Editing a nanobody against methylmalonyl-CoA epimerase

The target, methylmalonyl-CoA epimerase from Alphaproteobacteria: MDNKKVNHIAIAVPNIEKAALSWEKALGMEKSEIMILKDHGVKVVFLEFANLKIELLEPLNNESPITKFLKKNPKGGIHHICFEIKNIRDTIKVLKEKKINILGDGNPKNGAHEKPVIFLHPNDLSGTLVELEET

The starting nanobody, numbered sequentially rather than by an antibody scheme: EVQLQESGGGLVQAGGSLRLSCAASGRTDDIDAVGWFRQAPGKEREFVAEINELYDRTYYADSVKGRFTISRDNAKNTVYLQMNSLKPEDTAVYYCAAIGDDTSDYSYWGQGTQVTVSS

In silico complex, binder last:
């Protein structure tokens, strides 16, 4: 088994420009430009660390998949953690053997980075939403 | 203080489709997840599908993956279960249920709606 690497920690925020400035001020980081991901219903800014990215997410509209999260967490908060994997089909096979629940229809979808991803049910991981992204 | 009302059950031929509705009322902002369960005569109630309101994500029992779809209309506070390619084994009373923000388990239940799939 390879050493799994964290790709990013996603943080939902009510205002991405304000959040990006606060993170830059606190930690002295270089932020990316704002990206609009219409298919995912969010604006995104990346903050690059040496060993992972922080991904700030703002909803594009009231239909965004993160809108309800922010309603319950109006100042923002950690939304999910993404780990990198080498082979998503092999990983799905192992997860099913271990009875770990995969969200959606159980099949990979293209993530924000145009890579195959799956999400794991938070009940299996201490209430934490986990994304697995093929690299 | 969440009330759930199912509708859309009925009799359908094998291979057919039905859409169940679960209308929520009361303190709907306190709902963390909505799910569908079913119980056939002489069997225990089993999980069918869930929509997690917090993460806007879905989850399905293996027996229904690819045939059933759970969805939500936020404007109507209604969760739907679209059931396609129905089999006689899908015959059951279907219950809508919800997890409130004050519990970690399904604590709010509807009264159930009968689905009968004839061969």
């Amino acid at each position: 088994m390879d050493n799994k690497k964290v790709n990013h920690i996603a943080i939902a925020v009510p205002n991405i420009e304000k959040a990006a400035l606060s993170w830059e001020k606190a930690l002295g980081m270089e932020k990316s430009e704002i990206m609009i991901l219409k298919d995912h219903g969010v604006k995104v800014v990346f903050l690059e660390f040496a060993n992972l990215k922080i991904e700030l997410l703002e909803p594009l509209n009231n239909e965004s998949p993160i809108t309800k999260f922010l309603k319950k967490n109006p100042k923002g908060g950690i939304h999910h953690i993404c780990f990198e994997i080498k082979n998503i089909r092999d990983t799905i096979k192992v997860l099913k053997e271990k009875k770990i629940n995969i969200l959606g229809d159980g099949n990979p979808k293209n993530g924000a980075h145009e890579k195959p991803v799956i999400f794991l049910h938070p009940n299996d991981l201490s209430g934490t939403l986990v994304e697995l992204e093929e690299t | 203080e969440v009330q759930l009302q199912e509708s859309g059950g009925g009799l359908v031929q094998a291979g057919g489709s039905l859409r169940l509705s679960c209308a929520a009322s009361g303190r709907t902002d306190d709902i963390d997840a909505v799910g569908w369960f079913r119980q056939a005569p002489g069997k225990e109630r089993e999980f069918v599908a869930e929509i997690n309101e917090l993460y806007d994500r879905t989850y399905y029992a293996d027996s229904v993956k690819g045939r059933f779809t759970i969805s939500r209309d936020n404007a109507k506070n209604t969760v739907y279960l679209q059931m396609n390619s129905l089999k006689p084994e899908d015959t059951a009373v279907y219950y809508c249920a919800a997890i409130g923000d004050d519990t970690s388990d399904y604590s709010y239940w509807g009264q159930g709606t009968q689905v009968t799939v004839s061969s």

Every structure and outcome here is a model's prediction, and none has been checked by experiment.

1. Q: What does L54I+Y55V, in the binder's CDR2 loop, do to the starting design?

A: Computed binding goes down, and the start remains the incumbent. Isoleucine rearranges leucine's branching, while valine gives up an aromatic ring and a hydroxyl. Neither design can be placed reliably on the target, so contacts cannot explain the difference.

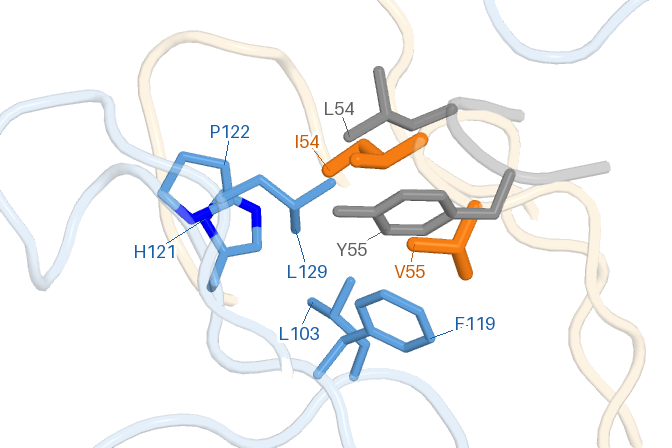
L54I+Y55V near target L103, F119, H121, P122 and L129, with the old binder laid onto the new pose; old side chains are gray, new ones orange and target residues blue. Each close-up shows one of several predicted models, with close polar atoms joined by dashes; the description keeps to bonds found in a majority of the models.

2. Q: What about L54I+Y59F, also in CDR2?

A: Computed binding goes up, and this candidate becomes the incumbent. A well-defined pose now appears. Binder I54 rests against target helix residues F69 and K72, with a backbone-to-backbone hydrogen bond to F69. Binder F59, a ring without tyrosine's hydroxyl, lies against target N101, L103 and H121. Both plausibly offer nonpolar surface that fits, though neither edit can be credited alone.

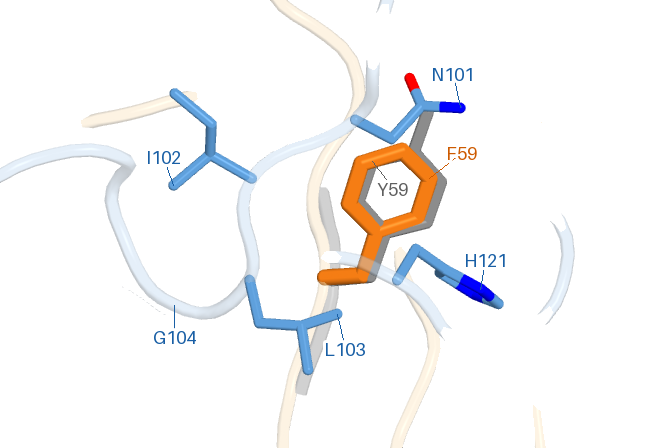
Y59F beside target N101, I102, L103, G104 and H121.

3. Q: How does the CDR2 pair Y55F+T58N fare?

A: Computed binding falls sharply. In the incumbent, binder Y55 nestles against target F69, H79, P122 and L129, and the backbone of binder T58 hydrogen-bonds to that of target G104. The candidate has no dependable pose. The tyrosine hydroxyl may matter, or threonine's branched side chain may help hold the backbone in place for its bond.

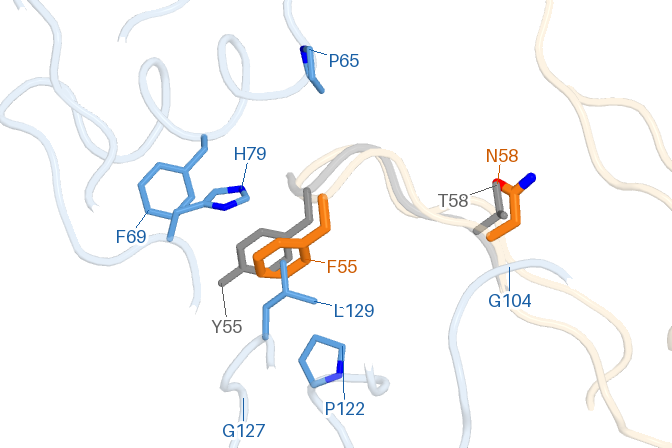
Y55F+T58N with target P65, F69, H79, G104, P122 and L129.

4. Q: What follows from D29E+I54W, which enlarges one side chain in CDR1 and one in CDR2?

A: Computed binding goes down, and the placement becomes uncertain. Binder D29 forms a salt bridge with target K71 in the incumbent; glutamate keeps the charge but carries it farther out. Tryptophan may be too bulky for the spot that I54 fills against target F69 and K72.

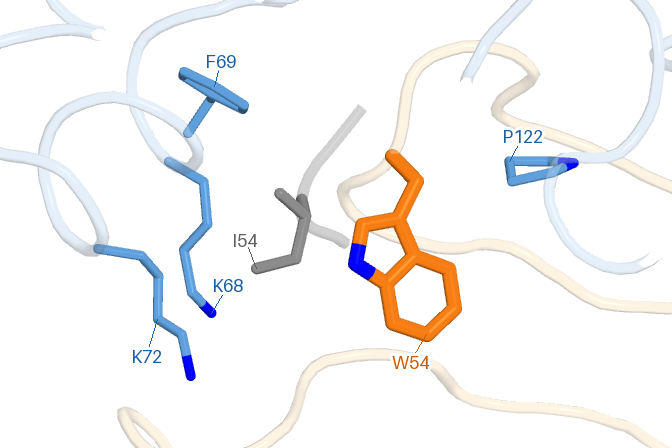
I54W near target K68, F69, K72 and P122, with the variant laid onto the earlier pose.

5. Q: And D29N+I54E, at the same two positions?

A: The result is a large drop in computed binding, with no trustworthy pose. Asparagine lacks the charge that binder D29 pairs with target K71. Glutamate at binder position 54 might seem to suit the nearby target lysines, but it also puts a charge where isoleucine covers the ring of target F69, which is probably costly.

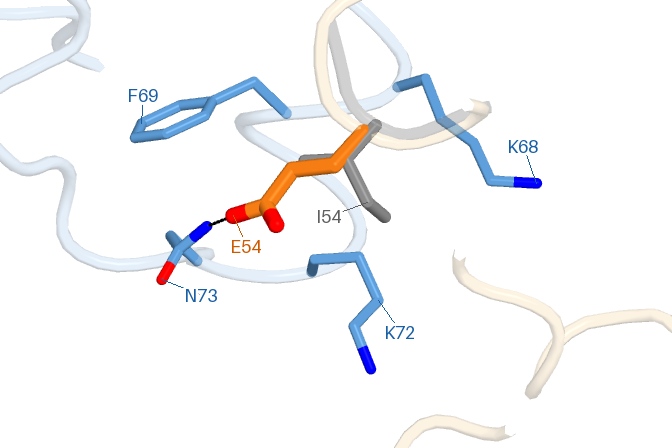
I54E beside target K68, F69, K72 and N73.

6. Q: What happens when Y55H+F59L changes two aromatic residues in CDR2?

A: Computed binding goes down steeply, and the model cannot settle on a pose. Histidine is smaller and more polar than the tyrosine lying against target F69, H79, P122 and L129. Leucine stays nonpolar but lacks the flat face that binder F59 presents to target N101, L103 and H121. Either could loosen the fit.

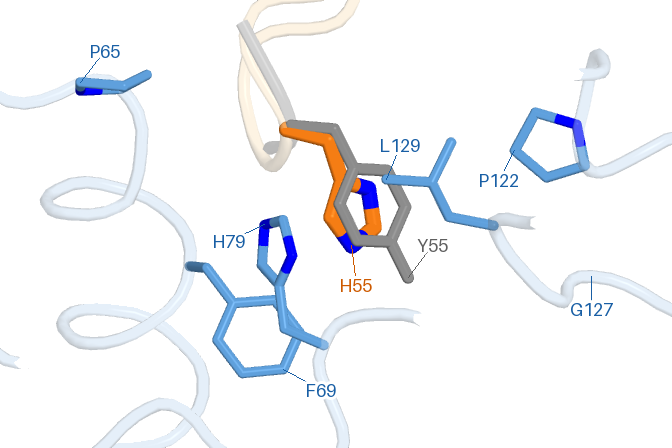
Y55H near target F69, H79, P122 and L129, with the variant laid onto the earlier pose.

7. Q: How does R57N+F59L compare with the incumbent?

A: Computed binding goes down. Binder R57 leans on target L103 and F119, presumably through the hydrocarbon stretch of its side chain, which the short, polar asparagine may be unable to replace. No firm pose emerges. This candidate shares F59L with the previous one, casting suspicion on leucine without isolating it.

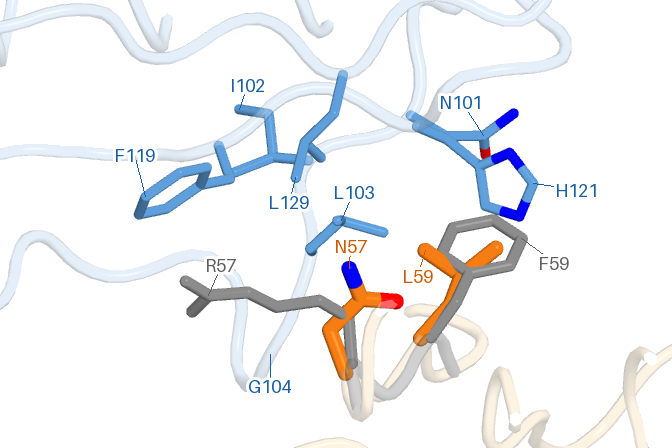
R57N+F59L with target N101, L103, F119, H121 and L129.

8. Q: What is the effect of D56N+F59V in CDR2?

A: Computed binding drops a long way, and the binder's position is left unresolved. Binder D56 touches target P65, and asparagine keeps roughly its shape while removing its charge. Valine is much shorter than phenylalanine and may not span the target surface from N101 to H121.

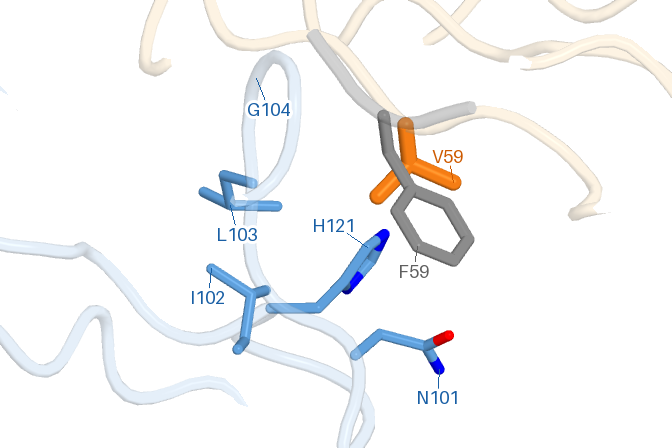
F59V beside target N101, I102, L103, G104 and H121.

9. Q: Where does I54R+T58Y, with two larger CDR2 side chains, leave the design?

A: Computed binding goes far down, without a credible pose. In the incumbent both positions make backbone hydrogen bonds, binder I54 to target F69 and binder T58 to target G104. Bigger side chains could prevent such close approach, and arginine would also bring positive charge near target K68 and K72.

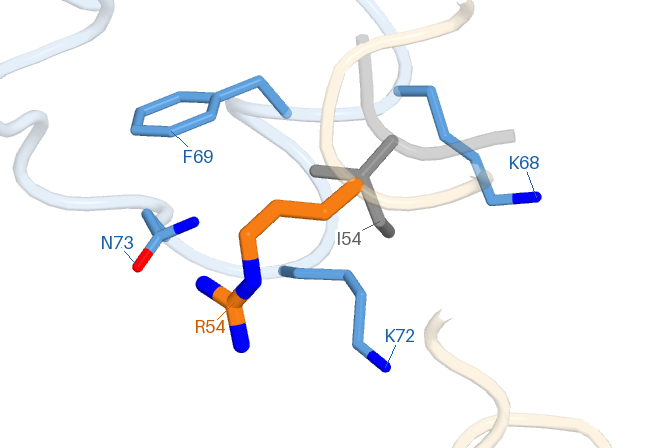
I54R beside target K68, F69, K72 and N73.

10. Q: What comes of I54E+D56P?

A: A heavy loss of computed binding follows, and the docking is unclear. Glutamate again replaces the nonpolar side chain against target F69. Proline replaces the aspartate touching target P65, removing a backbone NH and restricting the loop's shape, so it could also displace its neighbour, binder Y55.

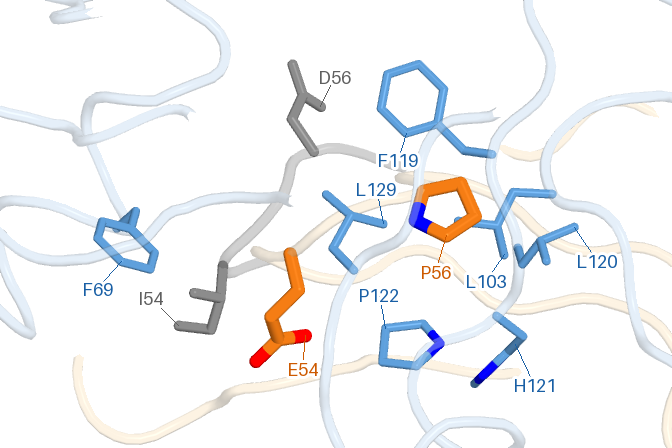
I54E+D56P near target F69, L103, F119, H121, P122 and L129, with the variant laid onto the earlier pose.

11. Q: How does I31K+E50F, spanning CDR1 and CDR2, turn out?

A: Computed binding goes down markedly, and no reliable arrangement is found. Binder E50 hydrogen-bonds to target H121, which a phenylalanine side chain cannot do. Binder I31 has no consistent target contact in the incumbent, so any effect of lysine there may come from loop shape or added positive charge.

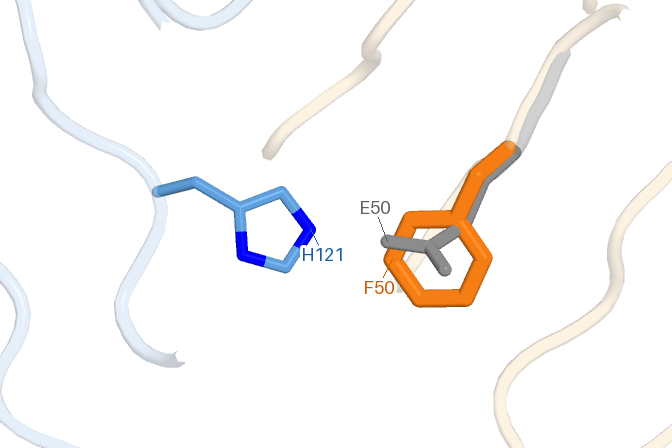
E50F near target H121, with the variant laid onto the earlier pose.

12. Q: What does D29N+Y55Q do?

A: It sends computed binding far down and leaves the pose in doubt. Binder position 29 again loses the charge for its salt bridge with target K71. Glutamine can form hydrogen bonds as tyrosine can, but has no broad ring to set against target F69, P122 and L129, so polarity alone may be insufficient at binder position 55.

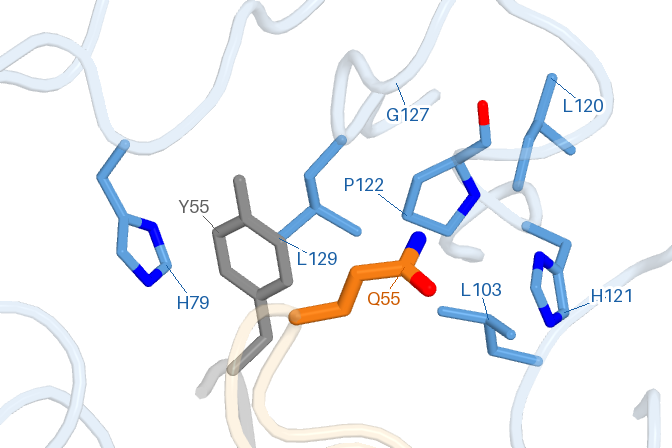
Y55Q near target H79, L103, H121, P122 and L129, with the variant laid onto the earlier pose.

13. Q: What about D29I+F59P?

A: Computed binding declines steeply, with no convincing placement. Isoleucine cannot form the salt bridge that binder D29 makes with target K71. Proline removes the ring lying on target N101, L103 and H121, and might distort the backbone just where binder T58 bonds to target G104.

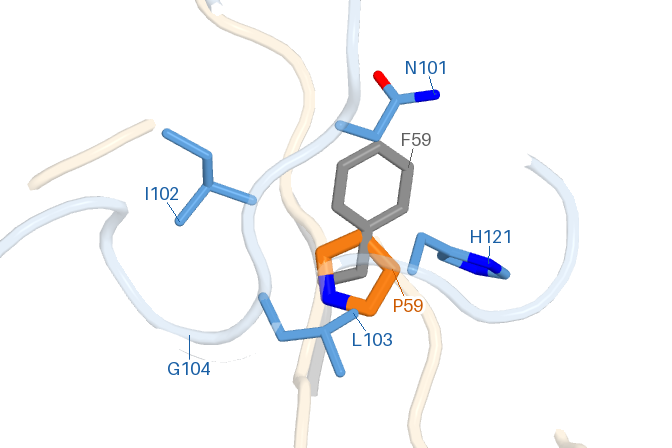
F59P near target N101, I102, L103, G104 and H121, with the variant laid onto the earlier pose.

14. Q: How does E53Y+Y55I, which shifts a tyrosine along CDR2, perform?

A: Down goes computed binding, by a wide margin, and the pose is unsettled. Binder E53 only grazes target K68, though its negative charge may still suit that lysine. Isoleucine at binder position 55 is nonpolar but probably cannot match tyrosine's reach across target F69, H79, P122 and L129.

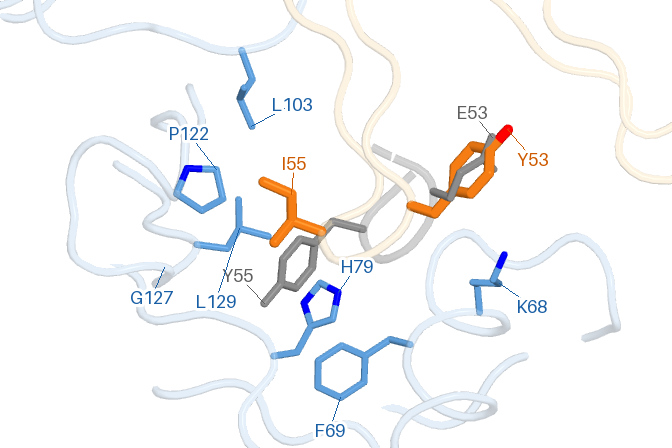
E53Y+Y55I near target K68, F69, H79, P122 and L129, with the variant laid onto the earlier pose.

15. Q: And E53I+Y55E, which shifts a glutamate instead?

A: Computed binding again goes down greatly, with no secure pose. The binder's acidic group leaves the vicinity of target K68 and replaces the ring against target F69, P122 and L129. Burying a charge among those nonpolar side chains is likely to be unfavorable.

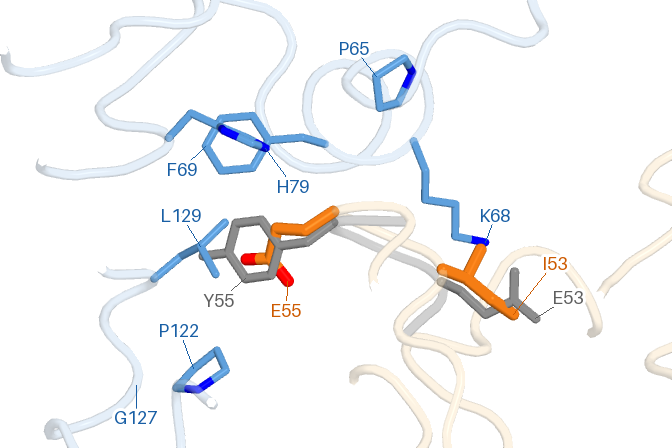
E53I+Y55E with target P65, K68, F69, H79, P122 and L129.

16. Q: What happens with E53D+D105R, in the binder's CDR2 and CDR3?

A: Computed binding suffers a large fall, and the model loses track of the pose. The contacts explain little: binder E53 just brushes target K68, aspartate keeps its charge, and binder D105 has no lasting target contact. Reversing a charge in CDR3 might disturb that loop or oppose the target's lysines.

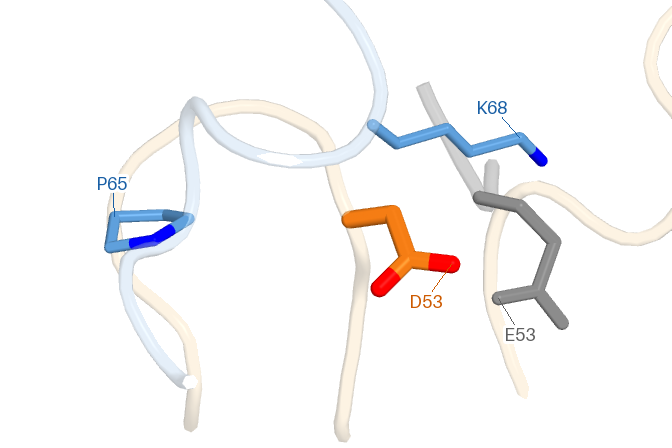
E53D beside target P65 and K68.

17. Q: How does D32N+R57M, removing one charge from CDR1 and one from CDR2, fare?

A: Computed binding goes up substantially, making this the new incumbent. Binder M57 keeps arginine's contacts with target L103 and F119 and adds L129. A long, uncharged side chain plausibly suits this nonpolar patch better than charged arginine or the short asparagine tried earlier. At binder position 32, a salt bridge with target K72 becomes a hydrogen bond. Each edit's share of the gain is unknown.

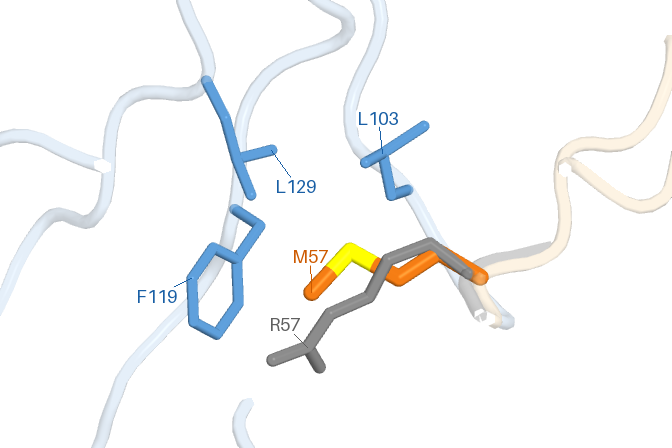
R57M beside target L103, F119 and L129.

18. Q: What does A33V+T103S, in the binder's CDR1 and CDR3, do?

A: Computed binding goes up, and the candidate takes over as incumbent. Neither position touches the target consistently before or after the edit. Elsewhere, binder F59 gains a contact with target I102. A small adjustment of the loops could be responsible, but the contacts do not show how.

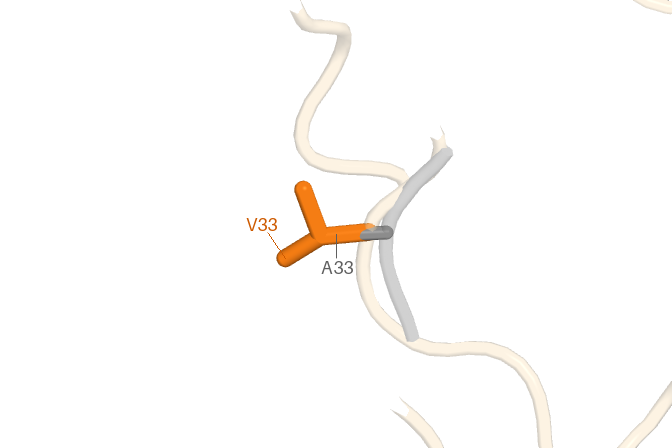
A33V, with no target residue close enough to be drawn.

Candidate 18 is the best design overall. It carries L54I+Y59F, D32N+R57M and A33V+T103S, with a confidently modelled interface and computed binding far above that of the start.

Its sequence: EVQLQESGGGLVQAGGSLRLSCAASGRTDDINVVGWFRQAPGKEREFVAEINEIYDMTFYADSVKGRFTISRDNAKNTVYLQMNSLKPEDTAVYYCAAIGDDSSDYSYWGQGTQVTVSS

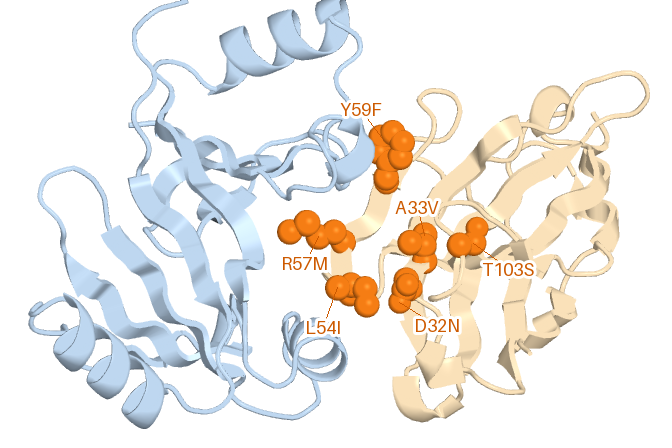
The final complex, with the target pale blue, the binder pale orange and the side chains that differ from the start as orange spheres.

So what does this target want from a binder? The predictions favor a largely nonpolar CDR2 core. Binder position 54 suits a compact hydrophobic residue, isoleucine, against target K68, F69 and K72. Position 55 favors tyrosine against target F69, H79 and L129; every candidate replacing it loses computed binding, even the one with phenylalanine. Position 57 suits long, uncharged methionine on target L103, F119 and L129, and position 59 a phenylalanine ring on target N101, I102, L103 and H121.

Around that core, the predictions favor keeping binder E50's hydrogen bond to target H121, binder T58's backbone bond to target G104, and binder D56 against target P65. The target's helix lysines take acidic or polar partners: K68 forms a salt bridge with binder E53, while K72 forms one with binder D101 and a hydrogen bond with binder N32. Hydrogen bonds involving backbone also link binder D29 to target K72 and binder I31 to target K68.

The predictions argue against charge or great bulk at binder position 54, smaller side chains at 55 and 59, proline at 56 or 59, and added positive charge at 31 or 105. Since every candidate carries two edits, these preferences are inferences from pairs and not isolated effects.